A binder for this site on a thioredoxin family protein from a Chitinophagaceae bacterium had to cover a chemically mixed surface. Acidic side chains and lysines, which are costly to strip of water, lay beside aromatic rings, leucines and exposed loop backbone.

Target sequence: MKRNIIILSVLIILSSCSNTPFKNLSKVKYTTTRDEGHEGNSKIAIGIINRSVLENDTAFHWLNENYKFAKPDDANAVNAFEEKKDKFQVLIFGGTWCEDTKNLLPLFYKLADKSNYSEKNILLVAVDRTKVAVKDLHKKYNLQLLPTFIVLRNGIEVGRVVEYGKTGAIDKELGEIVSKIE

Starting design, a 67-residue minibinder: NPAEYSEEQARFLMERLRRAAARQAGSENPAESQDKLRRFFRFLSRQYKHNREARRILAAAFRHVFA

Modelled complex:
């Protein structure tokens, strides 16, 4: 009993010392530029953003527009997110200029809303076309394509969904990853 | 109003398809862009699976692009 308590305490301390990606990155801090030479001359956010940043800037009108029609209808995914909601975080790399991000990020937020999944557990890292991220997060997580949704348990990646996933059902694929978390 | 909502969904879908076509046309890597477009069509098919009119639009667009 005492030996098991000591082992558990050490594991908790090691988890706290693993330096999760949300430590020191929870505060919104970003710059903006323009997607010059590309259709729409999109506003590009670079840095740490959150949903409120997107909702409060008319340049990011695609969030609310695409959210209206998003259908994250996989019941198993909703149930898994709600059941496990205190056990994992989601790290998202996205581009406010990126059409795939504009399609998929609103769907993810709707899944989170249906699951009562807290914004506090979501870290959104916005990048430009170079895909260089703050604190070299793009290197740490081997970022290749946008958007990328990474499920973290105690700071350790347990799975990811890249772009439209394997099936086009990113809600289902994220739900399958989350359902395996113990 | 269900009819008005369905029409709004169809217009929104058509605009998404227009933007995807423009992106495909401007691509420097056509093979990779076409593979992404297939995955995008799969995503749209899931999102609109319960909307008969949207499914018809998607099927016609898919045949136009990949037939």

The binder's first helix ran past target E65 to F69 and on toward E99 and N103. Its second helix faced target L104, L107, K71 and the loop from E163 to A169. Every structure and binding outcome here was computed, not measured. Each step was made on, and compared with, the working design, meaning the best so far.

## Step 1: position 42

R to G at position 42 was predicted to be tolerated, with no real change. The arginine had rested against target T167, whereas glycine only grazed T167 and G168. New salt bridges from binder R46 and K49 to target D73 may have offset the loss. The edit was not kept.

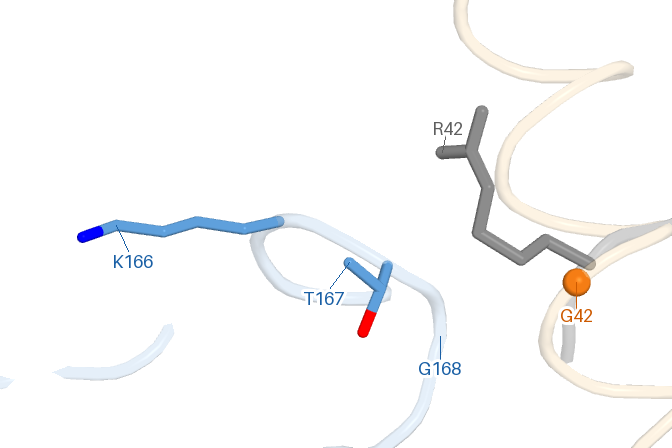
R to G at position 42 near target K166, T167 and G168, with the old side chain gray, the new one orange and target residues blue. In every panel, a dashed line is a polar contact in that particular model; the text counts only contacts that most of the models share.

## Step 2: positions 39 and 43

With R to K at position 39 and F to E at position 43, predicted affinity fell sharply. Binder R39 had paired with target E163, and F43 had nestled among target N103, L104, L107, Y164 and G168. The variant could not be placed reliably. A carboxylate in that largely nonpolar patch was the likelier cause, though neither edit was tried alone.

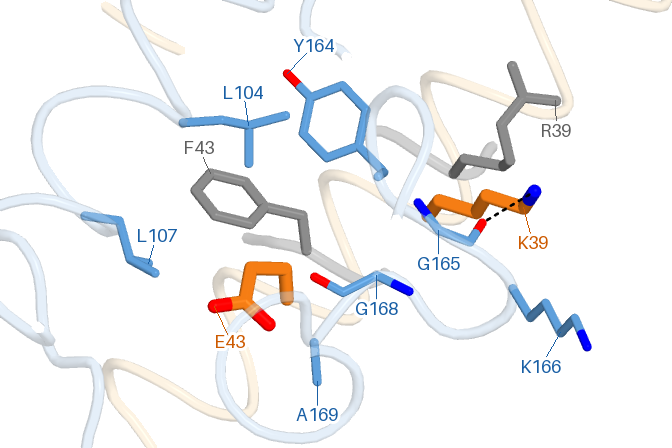
F to E at position 43 and R to K at position 39, with target L104, L107 and Y164.

## Step 3: positions 19 and 46

R to K at position 19 and R to Q at position 46 raised computed binding. Binder K19 merely brushed target E99, where arginine had made a salt bridge. Binder Q46 gave up the bridge to target D171 and lay against G168 as well as A169. A neutral amide may have suited this loop, but the contacts did not clearly explain the gain or assign it to either edit. Both entered the working design.

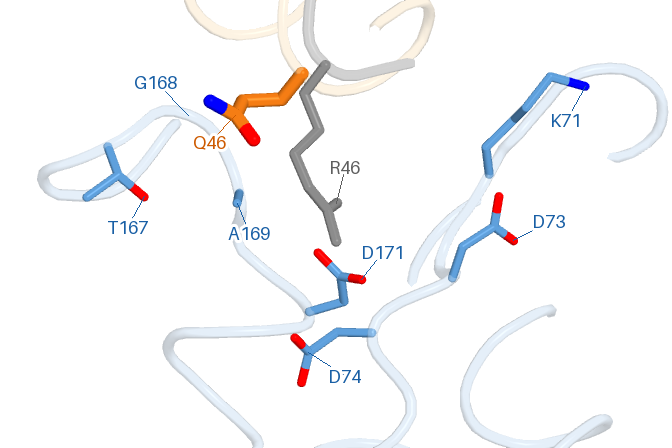
R to Q at position 46, with target G168, A169 and D171.

## Step 4: positions 12 and 36

F to W at position 12 with K to I at position 36 was predicted to be severely damaging. Binder F12 had touched target N66 and F69, while K36 had bridged to target D100 and E163. Neither replacement held a lasting contact, and the binder shifted. The larger ring may have fitted poorly, and isoleucine had no charge to offer the acids.

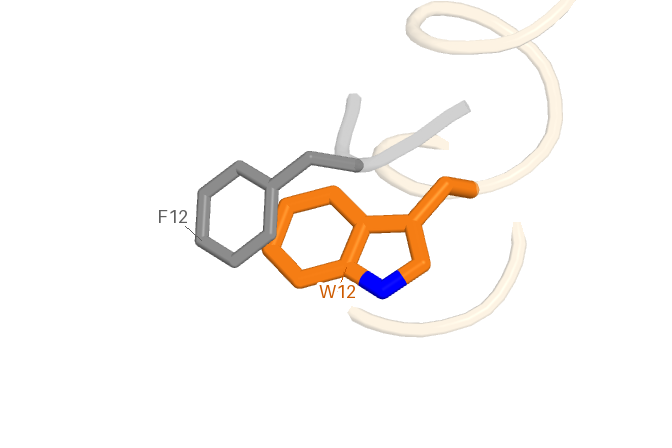
F to W at position 12, with the old binder laid onto the new pose and no target residue close enough to draw.

## Step 5: positions 40 and 43

Computed binding went far down after F to M at position 40 and F to S at position 43. Methionine kept the contact with target Y164. Serine hydrogen-bonded to the backbone of target G168 but left behind N103, L104, L107 and Y164, suggesting that a small polar group could not replace the ring's coverage.

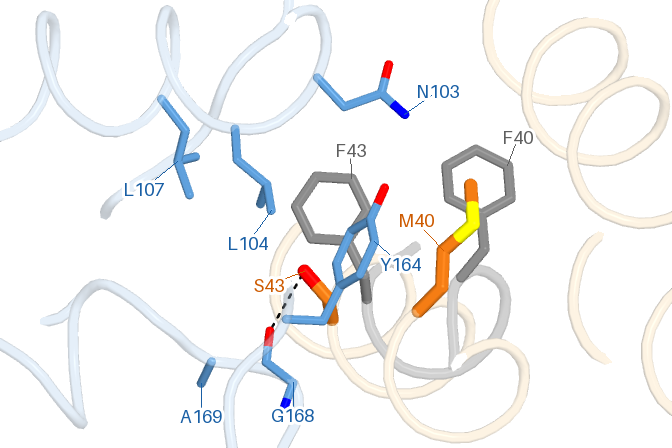
F to S at position 43 and F to M at position 40, with target L104, L107, Y164 and G168.

## Step 6: position 42

R to G at position 42, now on the updated working design, lowered predicted affinity. Contact with target T167 again faded, and binder Q46 lost touch with target G168. The bridges to target D73 seen in step 1 did not appear, so the cost of glycine seemed to depend on its neighbours.

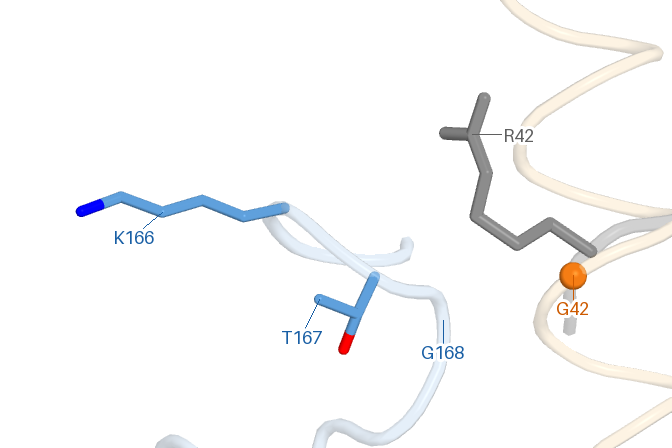
R to G at position 42, beside target T167 and G168.

## Step 7: positions 12 and 40

F to R at position 12 and F to I at position 40 sent computed binding down. Arginine hydrogen-bonded to target N66 and still met F69, while isoleucine remained against target Y164. The partners were unchanged, so a poorer fit without the two flat rings was only a possible explanation.

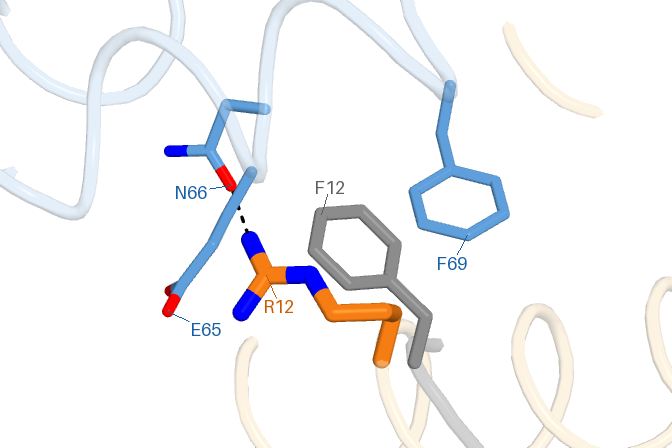
F to R at position 12, with target E65, N66 and F69.

## Step 8: positions 8 and 40

E to D at position 8 plus F to T at position 40 brought a large fall in predicted affinity. The shorter acid still touched target F69 but lost its salt bridge to K68. Threonine scarcely reached target Y164. Both edits apparently sacrificed reach, and their shares of the damage were unresolved.

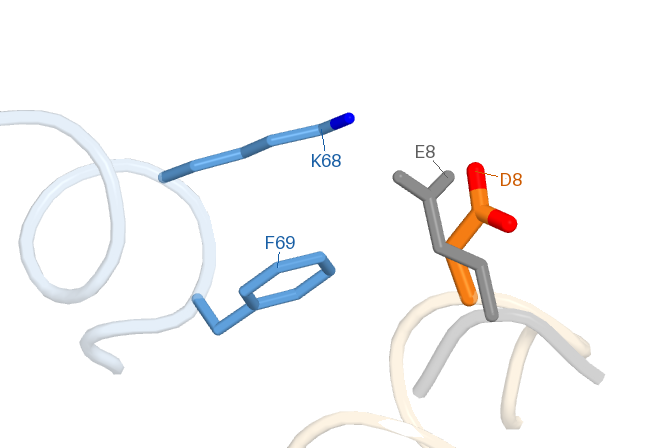
E to D at position 8, with target K68 and F69.

## Step 9: positions 16 and 39

For R to H at position 16 with R to Y at position 39, computed binding dropped steeply. Histidine preserved the hydrogen bond to target N103. Tyrosine traded the salt bridge with target E163 for contact with Y164. Removing positive charge beside an acidic surface plausibly hurt.

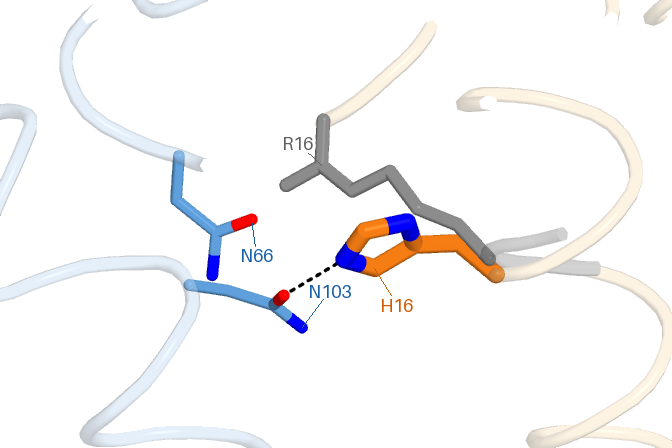
R to H at position 16, with target N66 and N103.

## Step 10: positions 23 and 40

R to E at position 23 and F to N at position 40 were together predicted to be very damaging. Binder R23 had lain along target E99, which glutamate hardly touched and may have repelled. Asparagine still met target Y164, but with less nonpolar surface than phenylalanine.

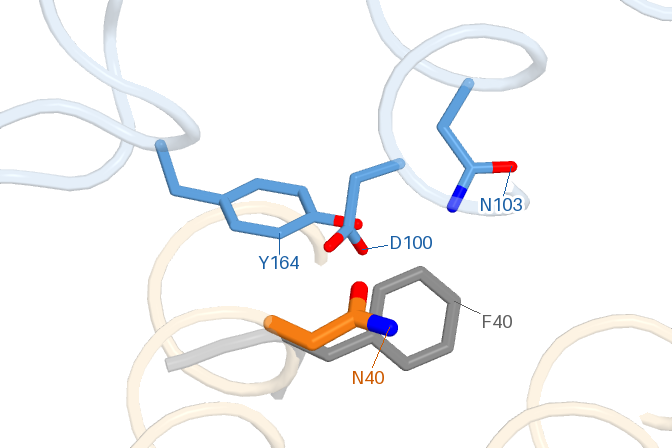
F to N at position 40, with target D100, N103 and Y164.

## Step 11: position 9

Q to E at position 9 was predicted to be advantageous. Glutamate retained the contact with target F69 and added a salt bridge to K71, which binder Y48 now also touched. Adding a complementary charge with almost no change of shape probably accounted for the gain. The edit joined the working design.

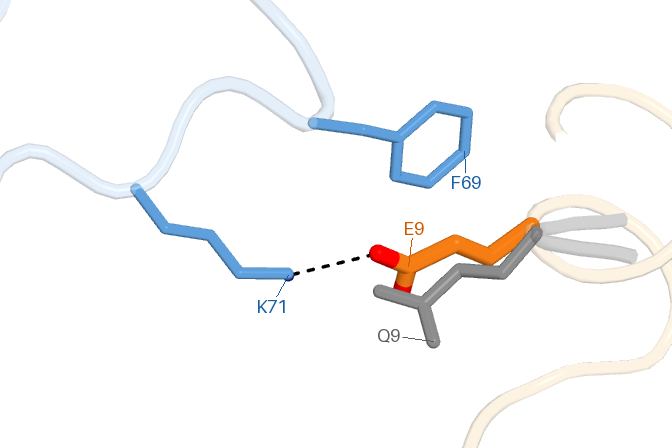
Q to E at position 9, with target F69 and K71.

## Step 12: position 12

On its own, F to R at position 12 lowered computed binding. Phenylalanine had covered target E65, N66 and F69. Arginine hydrogen-bonded to N66 and stayed on F69 but left E65. Binder F43 also lost target L107, and binder Y48 lost target K71. The new hydrogen bond apparently did not repay these losses.

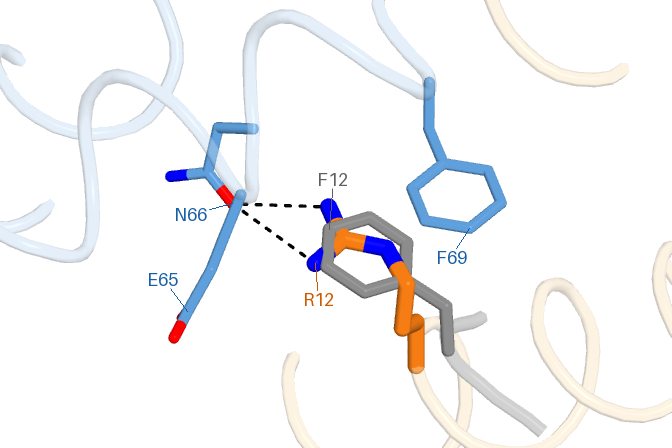
F to R at position 12, facing target E65, N66 and F69.

## Step 13: position 31

A to E at position 31 left predicted affinity essentially level. Neither side chain made lasting contact with the target, consistent with a position outside the interface. The edit was not carried forward.

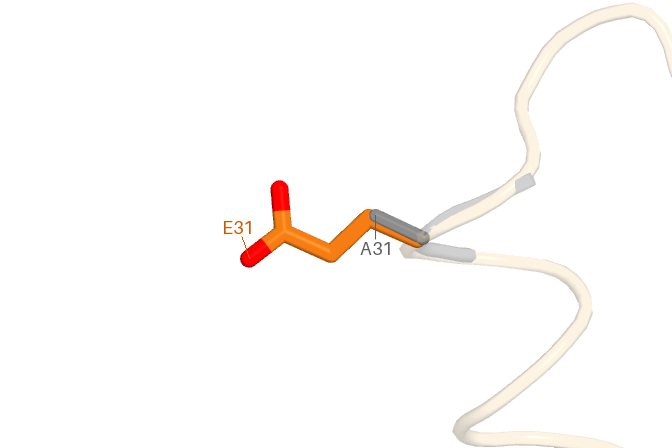
A to E at position 31, with no target residue close enough to draw.

## Step 14: position 48

Computed binding went down with Y to F at position 48. Tyrosine had leaned on target K71, but phenylalanine found no stable partner. The hydroxyl may have helped hold the ring beside the lysine, a loss that new hydrogen bonds elsewhere did not offset.

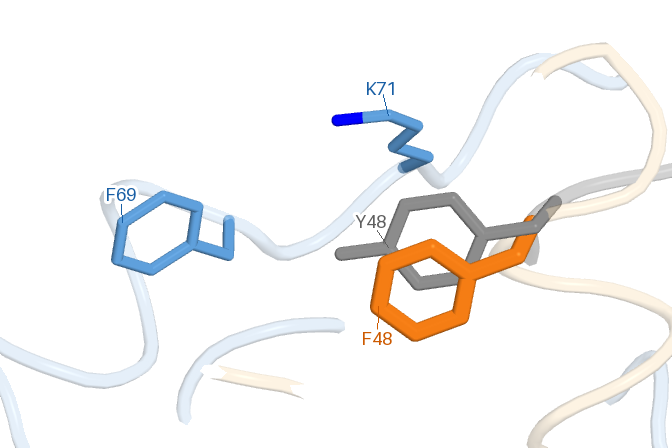
Y to F at position 48, near target F69 and K71.

## Step 15: position 47

Q to Y at position 47 made predicted affinity fall. Glutamine had touched target K71 and hydrogen-bonded to its backbone. Tyrosine lost that bond but reached target K71, L107, A169 and D171, hydrogen-bonding to D171 and the I170 backbone. The broader contact did not explain the fall, though the original backbone bond may have been worth more.

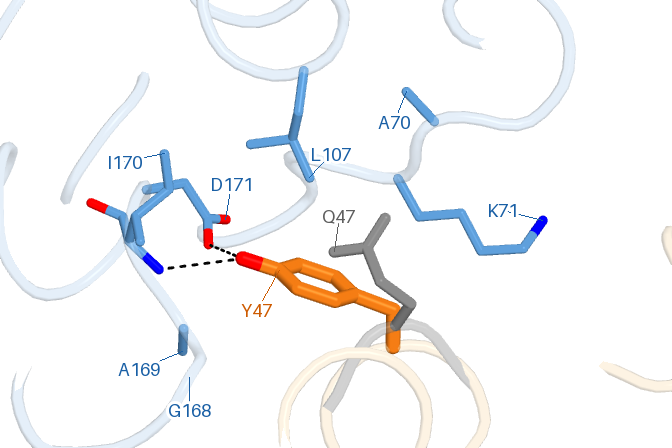
Q to Y at position 47, with target K71, L107, A169, I170 and D171.

## Step 16: positions 42 and 43

R to Y at position 42 and F to K at position 43 drove computed binding far down. The binder adopted another pose, with its Y42 away from target T167. Binder K43 paired with target D73 and D171 instead of covering L104, L107 and Y164, again suggesting that this patch disfavored charge.

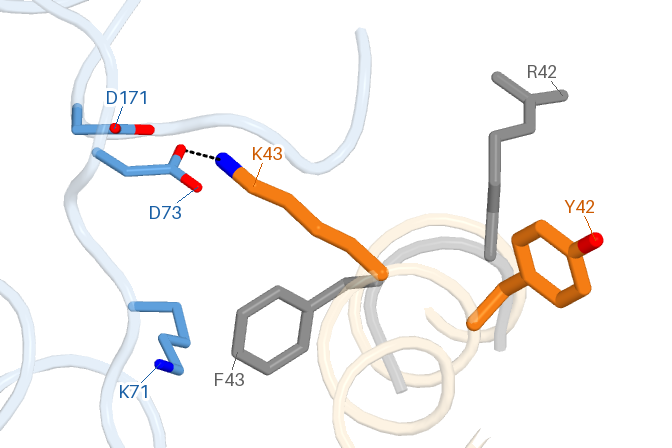
F to K at position 43 and R to Y at position 42, with the old binder laid onto the new pose near target K71, D73 and D171.

## Step 17: positions 12 and 42

F to R at position 12 with R to A at position 42 was predicted to be tolerated, with no clear gain. This time arginine formed a salt bridge to target E65 while also engaging N66 and F69. Alanine only skimmed target T167 and G168. The bridge, absent in steps 7 and 12, may have compensated, but alanine's role was not isolated. Neither edit was kept.

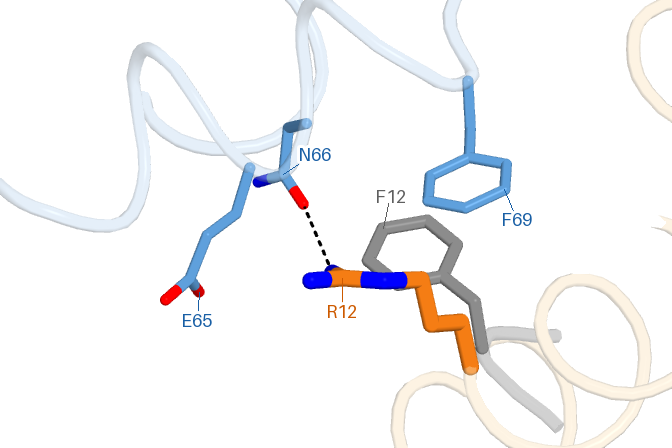
F to R at position 12, alongside target E65, N66 and F69.

## The final design and the target's preferences

The best design came from step 11 and carried Q to E at position 9, R to K at position 19 and R to Q at position 46. Its predicted binding was far better than the start's, and its interface was modelled with confidence.

Final sequence: NPAEYSEEEARFLMERLRKAAARQAGSENPAESQDKLRRFFRFLSQQYKHNREARRILAAAFRHVFA

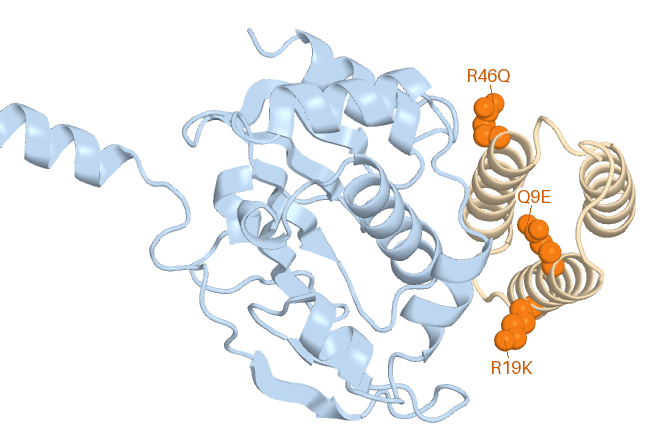
The final complex, with the target pale blue, the binder pale orange and side chains that differ from the start as orange spheres.

The predictions favored phenylalanines at binder positions 43 and 40, covering target L104, L107 and Y164, although both were only ever changed alongside other edits. Another at position 12 suited target F69, with arginine matching it in just one setting.

Around these rings, they favored glutamates at binder positions 8 and 9 for target K68 and K71, and basic residues at 23, 36 and 39 for target E99, D100 and E163. Binder R16 supplied a hydrogen bond to target N103, Q47 and Y48 suited target K71, and Q46 lay along target G168 and A169. Binder position 42 was more forgiving, depending on context.

The changes to avoid, by these predictions, were polar or charged residues at binder position 43, smaller ones at 40, and removal or reversal of the matched charges at 8, 23, 36 and 39. Extra contacts alone did not ensure better computed binding.